# Antibody swaps against a Desulfovibrio monooxygenase

A helical glutamate stood out on the target, the antibiotic biosynthesis monooxygenase of Desulfovibrio: both chains of the starting antibody Fv converged on it. All structures and binding outcomes here were computed, and none was measured.

Target: MTSHVRVTAVLIALPGKSDAVKAAIETVVPHTRKEEGCIQYDPHRCTTDSNKFLFFEEWVSQDHLDAHLHQPHLLAFREKVSGLLAHAPEVLVWKPL

Starting Fv: VH: QVQLVQSGAEVKKPGASVKVSCKASGYTFTDYVISWVRQAPGQGLEWMGVIDDEGITSYAQKLQGRVTMTTDTSTSTAYMELRSLRSDDTAVYYCARWLDKAEKVWGQGTTVTVSS VL: DIQMTQSPSSLSASVGDRVTITCRASEDVVIFLSWYQQKPGKAPKLLIYAADYLQTGVPSRFSGSGSGTDFTLTISSLQPEDFATYYCQQLIYMPTFGQGTKLEIK

Here is the predicted structure of the unmutated complex.
Amino acid sequence: MTSHVRVTAVLIALPGKSDAVKAAIETVVPHTRKEEGCIQYDPHRCTTDSNKFLFFEEWVSQDHLDAHLHQPHLLAFREKVSGLLAHAPEVLVWKPL
Amino acid sequence: QVQLVQSGAEVKKPGASVKVSCKASGYTFTDYVISWVRQAPGQGLEWMGVIDDEGITSYAQKLQGRVTMTTDTSTSTAYMELRSLRSDDTAVYYCARWLDKAEKVWGQGTTVTVSS
Amino acid sequence: DIQMTQSPSSLSASVGDRVTITCRASEDVVIFLSWYQQKPGKAPKLLIYAADYLQTGVPSRFSGSGSGTDFTLTISSLQPEDFATYYCQQLIYMPTFGQGTKLEIK
């Protein structure tokens, strides 16, 4: 069985900055979805906390995820949002049960 | 080849404002994130903030309320304005941006001196 | 804010030496750590991004390693043009720089 790499990333915006975070996410998503090995890259906004965002991600392999982490559009995105976030993002890798 | 060319040196008195420009050439001024970094004499680098092509800004907490970053896409120019200047704002001010292929390009720096 | 502490603050070394500079983050920055070189009177120059990726055009004697909170920049065989100050910067949130490491060539 092929084992894809599944990732969640949680971003928490500073008060008053959530619309700016949303706009930054909307800019990075199309660039990421064009990357080789990107199966899923879907942002979400929490329904009970509008400052909280969640990415569901799926990558063909660890090598593809590693390549994603070095992409210029991701580096620019991280610099852009870094002053808009309340905390460091939480990034977890998951294995299906 | 992308270049970032900044405005010339400035001498200011405490309480004044300064506006530094950063003009991009050799590339379309779209889909960009421009960061601003300063360096006081004999000191390390200090991140000030960023602005993107849609005018969305993010500032260092220390500078909130005193800094404004803007862009003029028709002239491919970014601006950083720092208000209520103090002597400890004396520094070289740099603009920078990421390019494709994960290259980061820097302006030549603008010296701002704040003295009585 | 995430504090970035570099060690040492300065050092002197001879051409051909192996030089190691460290950077410690006060919080987990994963791999989102860059290294910059700055020569006197010049803008900083990106050497390494994402902890261990060499920027295009940077000599292979430069390398980076680490993840989480502890990072290392290594120059495997020091050259005269490597005299400079070196900075780390985290890009996880509120990007901060280390205080710098001044490298002097004997």
């Amino acid at each position: 069985m092929t084992s894809h790499v599944r990732v969640t990333a949680v971003l928490i915006a500073l008060p008053g900055k959530s619309d700016a975070v949303k706009a930054a996410i909307e800019t990075v998503v199309p660039h990421t979805r064009k990357e080789e090995g990107c199966i899923q890259y879907d942002p979400h906004r929490c329904t009970t906390d509008s400052n909280k965002f969640l990415f569901f991600e799926e990558w063909v392999s660890q090598d593809h995820l590693d390549a994603h982490l070095h992409q210029p559009h991701l580096l620019a995105f991280r610099e852009k949002v870094s002053g808009l976030l309340a905390h460091a993002p939480e990034v977890l890798v998951w294995k299906p049960l | 080849q992308v270049q970032l060319v900044q405005s010339g040196a400035e001498v200011k008195k405490p309480g004044a404002s300064v506006k530094v420009s950063c003009k991009a050439s050799g590339y379309t001024f779209t889909d960009y994130v421009i960061s601003w970094v300063r360096q006081a004499p004999g000191q390390g680098l200090e991140w000030m903030g960023v602005i993107d092509d849609e005018g969305i800004t993010s500032y260092a907490q220390k500078l909130q309320g005193r800094v404004t970053m803007t862009t003029d896409t028709s002239t491919s120019t970014a601006y950083m304005e720092l208000r209520s200047l103090r002597s400890d704002d004396t520094a070289v001010y740099y603009c920078a941006r990421w390019l494709d292929k994960a290259e980061k390009v820097w302006g030549q720096g603008t010296t701002v001196t704040v003295s009585s | 804010d995430i504090q970035m502490t570099q060690s040492p603050s300065s050092l002197s070394a001879s051409v051909g030496d192996r030089v190691t500079i460290t950077c410690r983050a006060s919080e987990d920055v994963v791999i989102f750590l860059s290294w910059y070189q700055q020569k006197p009177g010049k803008a900083p120059k990106l050497l390494i991004y994402a902890a261990d990726y060499l920027q295009t055009g940077v000599p292979s004697r430069f390398s980076g390693s680490g993840s989480g909170t502890d990072f290392t920049l290594t120059i495997s065989s020091l050259q005269p043009e490597d005299f400079a100050t070196y900075y780390c910067q985290q890009l996880i949130y509120m990007p901060t720089f280390g205080q710098g490491t001044k490298l002097e060539i004997k």

Numbering runs sequentially along each chain. That glutamate, target E79, hydrogen-bonded to heavy S35 and W98 and formed a salt bridge with heavy K104. Each mutant was built on and compared with the template, the best design so far.

## Heavy V33L/S58G, light I92F

Predicted affinity rose, and this mutant became the template. In CDR-L3, light I92 had rested on target A88 and P89; the larger F92 covered A88 and R78, hydrogen-bonding to R78 through its backbone. Heavy L33 kept valine's partners, while G58 gave up serine's bond to target G83. The new R78 contact may have helped, but no swap was isolated.

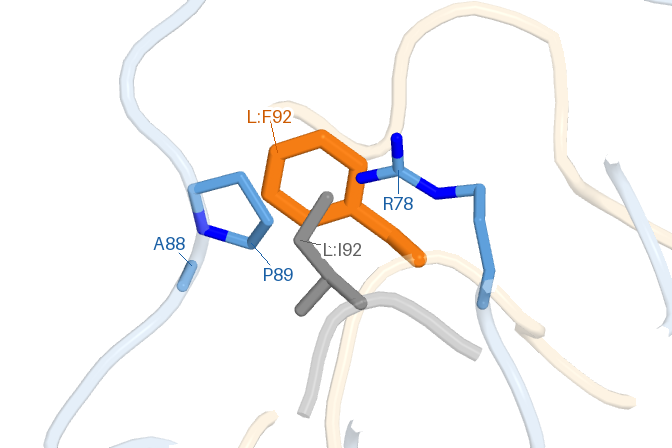
Light I92F near target R78, A88 and P89, with the old side chain gray, the new one orange and target residues blue. Here and below, any dashes link polar atoms that lie close in one sampled model; the text counts only contacts that most of the models share.

## Heavy T57L/G58Q, light Y53T

This mutant ranked far worse and could not be placed reliably on the target. Heavy G58 had lain close to target G83 and L84, perhaps leaving little room for glutamine, while light T53 lacked the ring that had covered target H70.

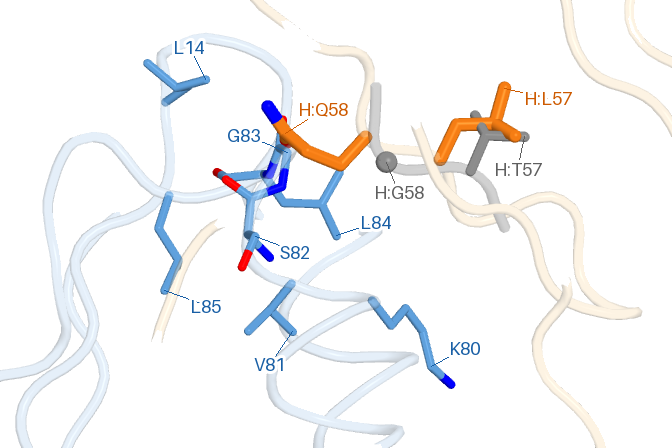
Heavy G58Q and T57L, laid onto the template's pose, near target K80 to L85.

## Heavy I56V/T57A/Y59P

Binding was predicted to improve, and these swaps were kept. The CDR-H2 positions only grazed the target around A20, G83 and L84, before and after, so contacts did not explain the gain.

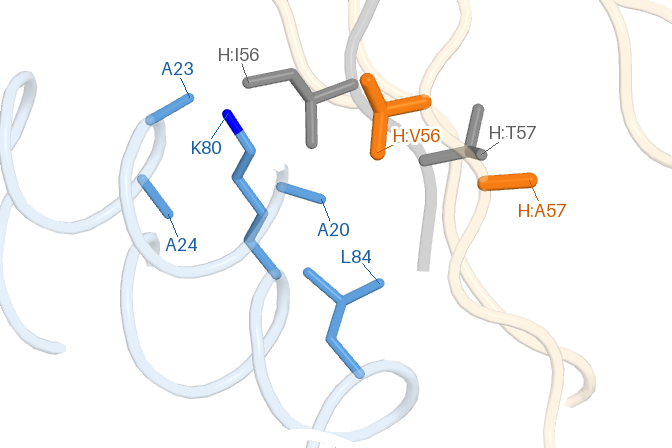
Heavy I56V and T57A near target A20, A23, A24, K80 and L84.

## Heavy V56I, light V30I/L91D

The ranking was essentially unchanged, and the template stayed. Light I30 reached target V91, but light D91 surrendered leucine's contacts with target L75 and E79 and merely brushed R78. Heavy K104 also lost its salt bridge. Gains and losses may have cancelled.

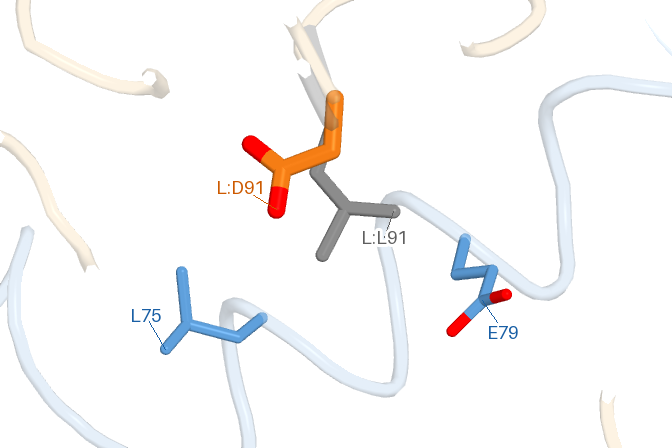
Light L91D near target L75 and E79.

## Heavy A102W, light Y93F

Predicted affinity held level, so neither swap was kept. Heavy W102 met target P72, as alanine had. Light F93 preserved the ring's packing but, lacking a hydroxyl, lost the hydrogen bonds to the backbone of target L85, A86 and H87.

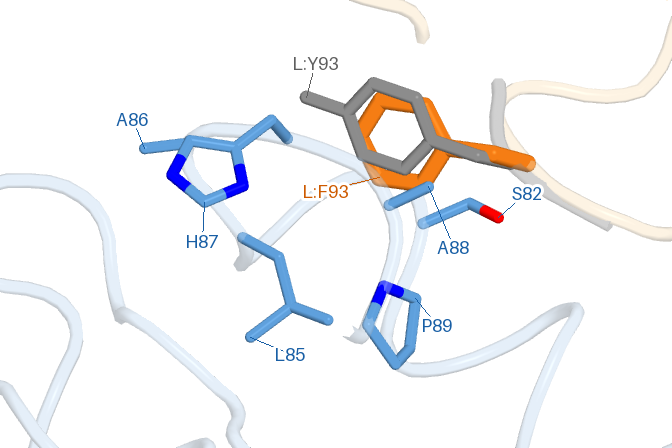
Light Y93F near target S82 and L85 to P89.

## Heavy L33V/V56I, light V30I

This combination was expected to be a weaker binder. Heavy I56 and light I30 gained nonpolar contacts with target A20 and V91, but the shorter heavy V33 let go of target K80, a possible cost in this setting.

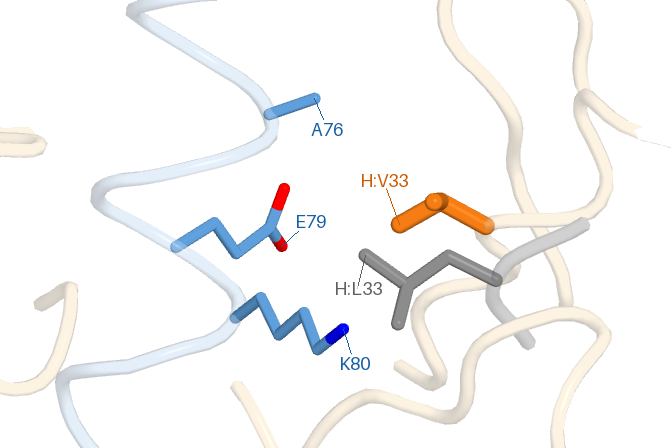
Heavy L33V near target A76, E79 and K80.

## Heavy V56F/W98N/A102L

Predicted affinity fell. In CDR-H3, heavy N98 did not reproduce tryptophan's hydrogen bond to target E79, L102 left target P72, and K104's salt bridge disappeared. These losses plausibly outweighed heavy F56 settling against target A20.

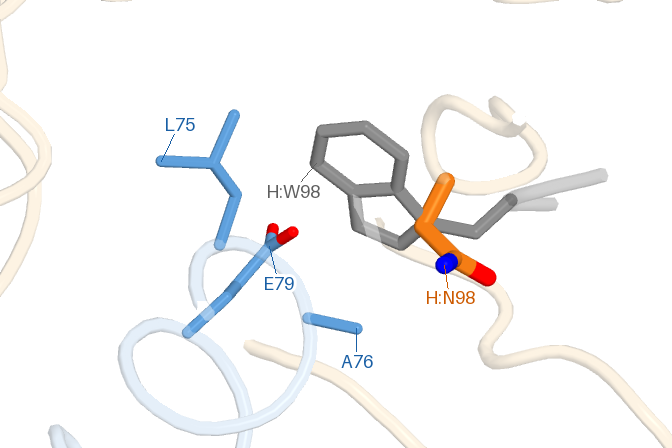
Heavy W98N near target L75, A76 and E79.

## Heavy G58H, light F32E/F92Q

The mutant ranked far worse, with no dependable binding pose. Light F32 had covered target L69, L74, L75 and R78, and F92 had covered R78 and A88. Polar replacements probably suited this largely greasy surface poorly, though histidine at heavy 58 may also have crowded the interface.

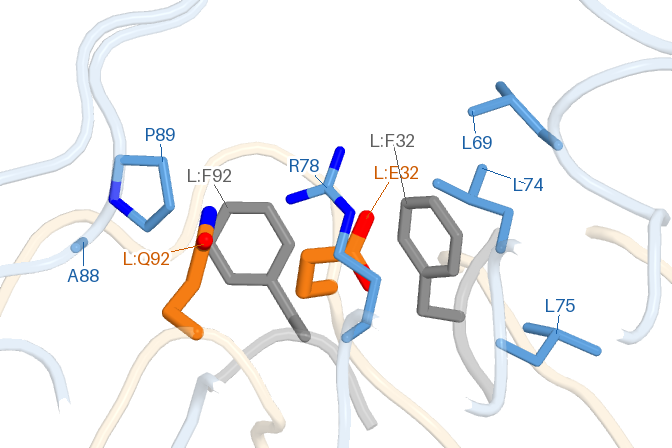
Light F92Q and F32E near target L69, L74, L75, R78, A88 and P89.

## Heavy K101W/K104H, light Y93F

Binding was predicted to be about the same, leaving the template in place. Heavy W101 spread over target H31, P72, H73 and A76, where lysine had hardly touched. However, target E79 lost its links to heavy 98 and 104, and light F93 again lacked tyrosine's hydrogen bonds. Packing may have offset the polar losses.

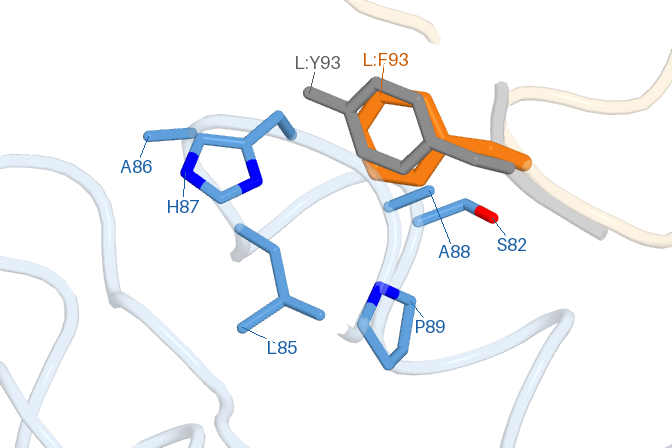
Light Y93F beside target S82, L85, A86, H87, A88 and P89.

## Heavy K104R, light L91Y/M94T

Predicted affinity dropped sharply. Heavy R104 retained the salt bridge, and light T94 still hydrogen-bonded to target S82. Light Y91 kept target L75 but lost E79, while light F32, F92 and Y93 each shed a contact. The bulky tyrosine may have displaced its neighbours.

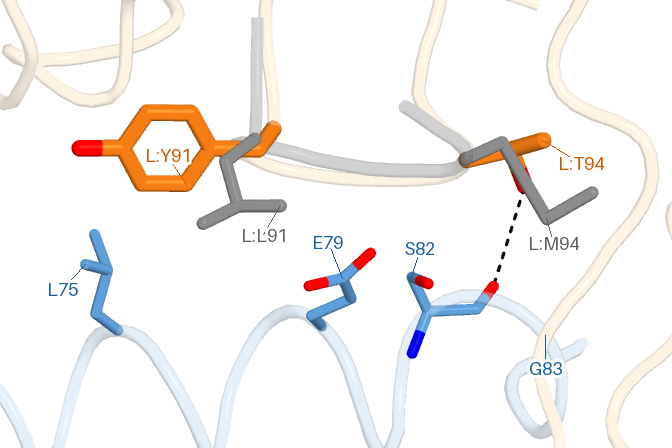
Light L91Y and M94T near target L75, E79, S82 and G83.

## Heavy L33M, light Y53L/Y93D

This mutant ranked far worse, and its pose was too uncertain to interpret. It lacked the rings that had lain on target H70 and the L85 to A88 loop. Aspartate, short and charged, was probably a poor substitute at light 93, though the other swaps could have contributed.

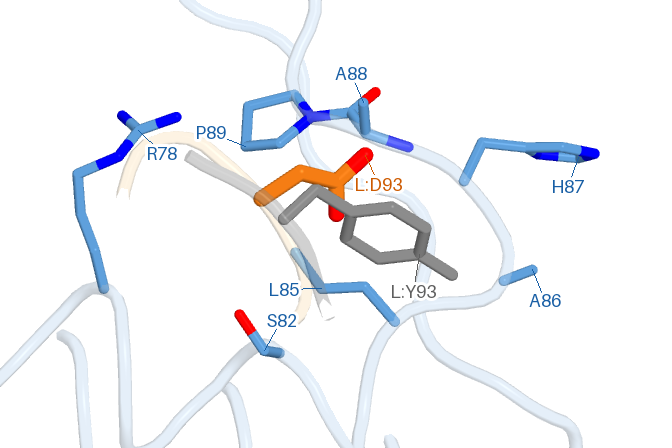
Light Y93D, laid onto the template's pose, near target R78, S82 and L85 to P89.

## Heavy S35V, light L91N

The pair was predicted to bind worse. Heavy V35 touched target E79 but could not hydrogen-bond as serine had. Neutral light N91 abandoned target L75 and E79 and only skimmed R78, while the backbone bonds from light F92 and M94 vanished. Little seemed to compensate.

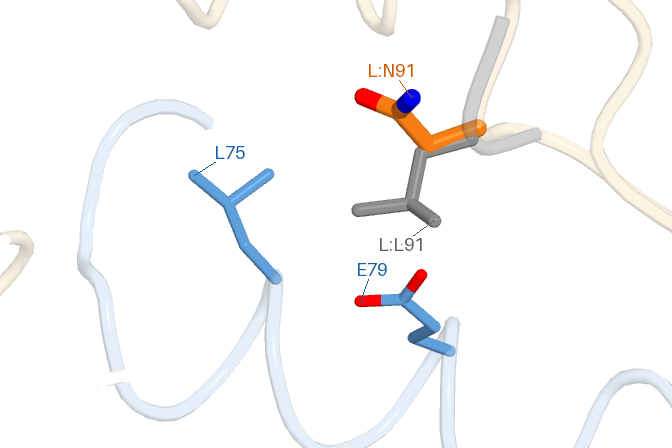
Light L91N near target L75 and E79.

## Heavy L33V, light L91D

This mutant ranked better and became the template. Light D91 exchanged leucine's packing for a salt bridge and a backbone hydrogen bond to target R78. Heavy V33 lay against target E79 and K80, and heavy Y32 gained L75 and A76, although heavy S35 and W47 lost their bonds to E79. Both swaps had appeared in earlier mutants without a gain or these contacts, suggesting that they depended on context.

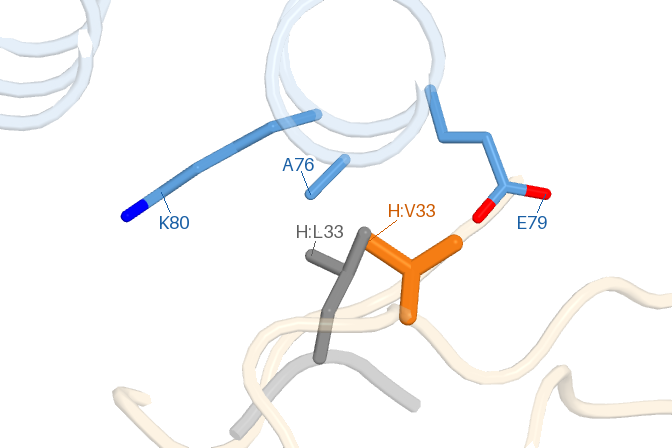
Heavy L33V beside target A76, E79 and K80.

## Heavy V56I, light V30I/A50T

Predicted affinity rose, and all three swaps were carried forward. In CDR-L2, light T50 kept alanine's contacts with target H70 and added a hydrogen bond through its hydroxyl. Heavy I56 filled out toward target A20 and L84, and light I30 reached V91. The isoleucines had brought no net gain earlier, so threonine or the changed template may have made the difference.

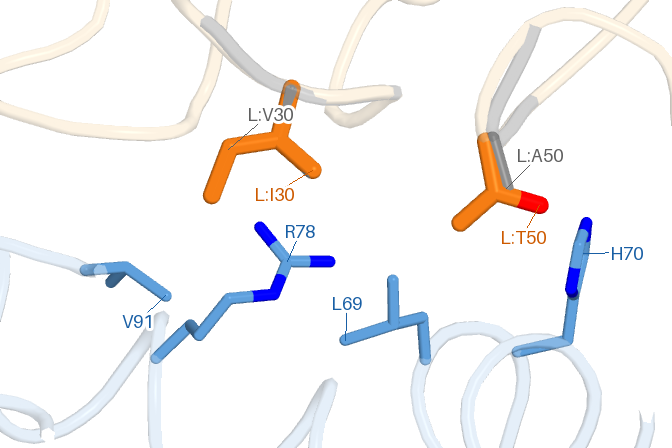
Light A50T and V30I near target L69, H70, R78 and V91.

## Heavy V50I/I56Y, light D91A

A much weaker binder was expected from this mutant. Light A91 lost both bonds to target R78, and heavy Y56 kept target A20 but lost L84. Heavy I50 gained packing on target E79 and K80. The missing salt bridge was a likely cause, though it was not tested alone.

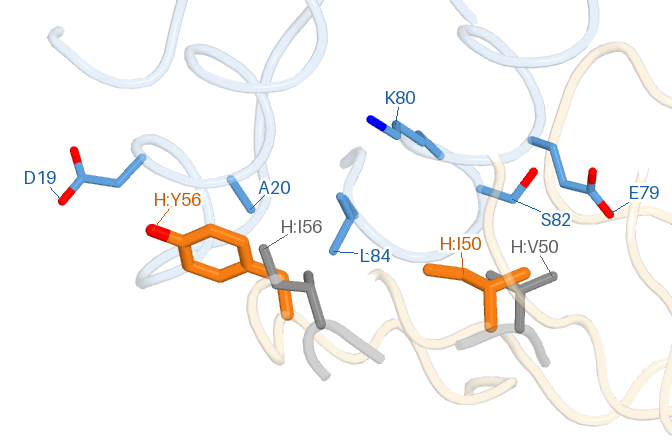
Heavy I56Y and V50I near target D19, A20, E79, K80, S82 and L84.

## The resulting design

The best design was the template that gained light A50T. It ranked far better than the start, with a confidently modelled interface. It carried heavy T57A/S58G/Y59P and light V30I/A50T/L91D/I92F; heavy 33 and 56 had returned to their original residues.

Final Fv: VH: QVQLVQSGAEVKKPGASVKVSCKASGYTFTDYVISWVRQAPGQGLEWMGVIDDEGIAGPAQKLQGRVTMTTDTSTSTAYMELRSLRSDDTAVYYCARWLDKAEKVWGQGTTVTVSS VL: DIQMTQSPSSLSASVGDRVTITCRASEDVIIFLSWYQQKPGKAPKLLIYTADYLQTGVPSRFSGSGSGTDFTLTISSLQPEDFATYYCQQDFYMPTFGQGTKLEIK

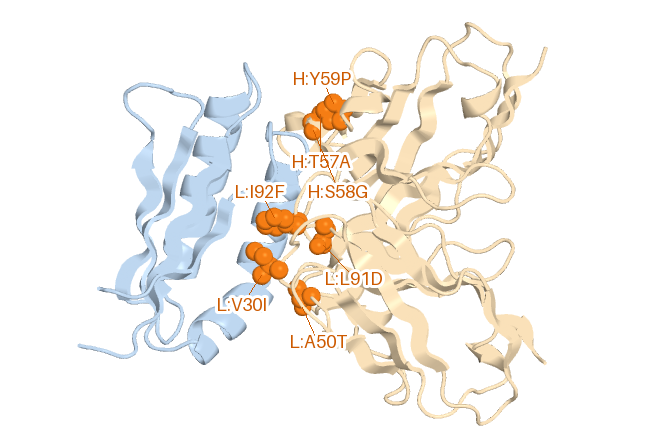
The final complex, with target pale blue, binder pale orange and side chains that differ from the start as orange spheres.

## What this target wants

The predictions favored aromatic rings at light 32, 53, 92 and 93, covering target L69, H70, L74 and the loop from L85 to P89. They favored aspartate at light 91 when it could pair with target R78, and threonine at light 50 to hydrogen-bond with H70. Medium-sized nonpolar side chains suited the edges: light I30 on target V91, heavy I56 on A20 and L84, and heavy V33 on E79 and K80. Heavy Y32 and W98 covered target L75, while the early polar bonds to E79 were absent from the best design.

Judging from combined swaps, the predictions disfavored polar replacements for those rings or for heavy W98, larger side chains at heavy 58, and tyrosine, asparagine or alanine at light 91.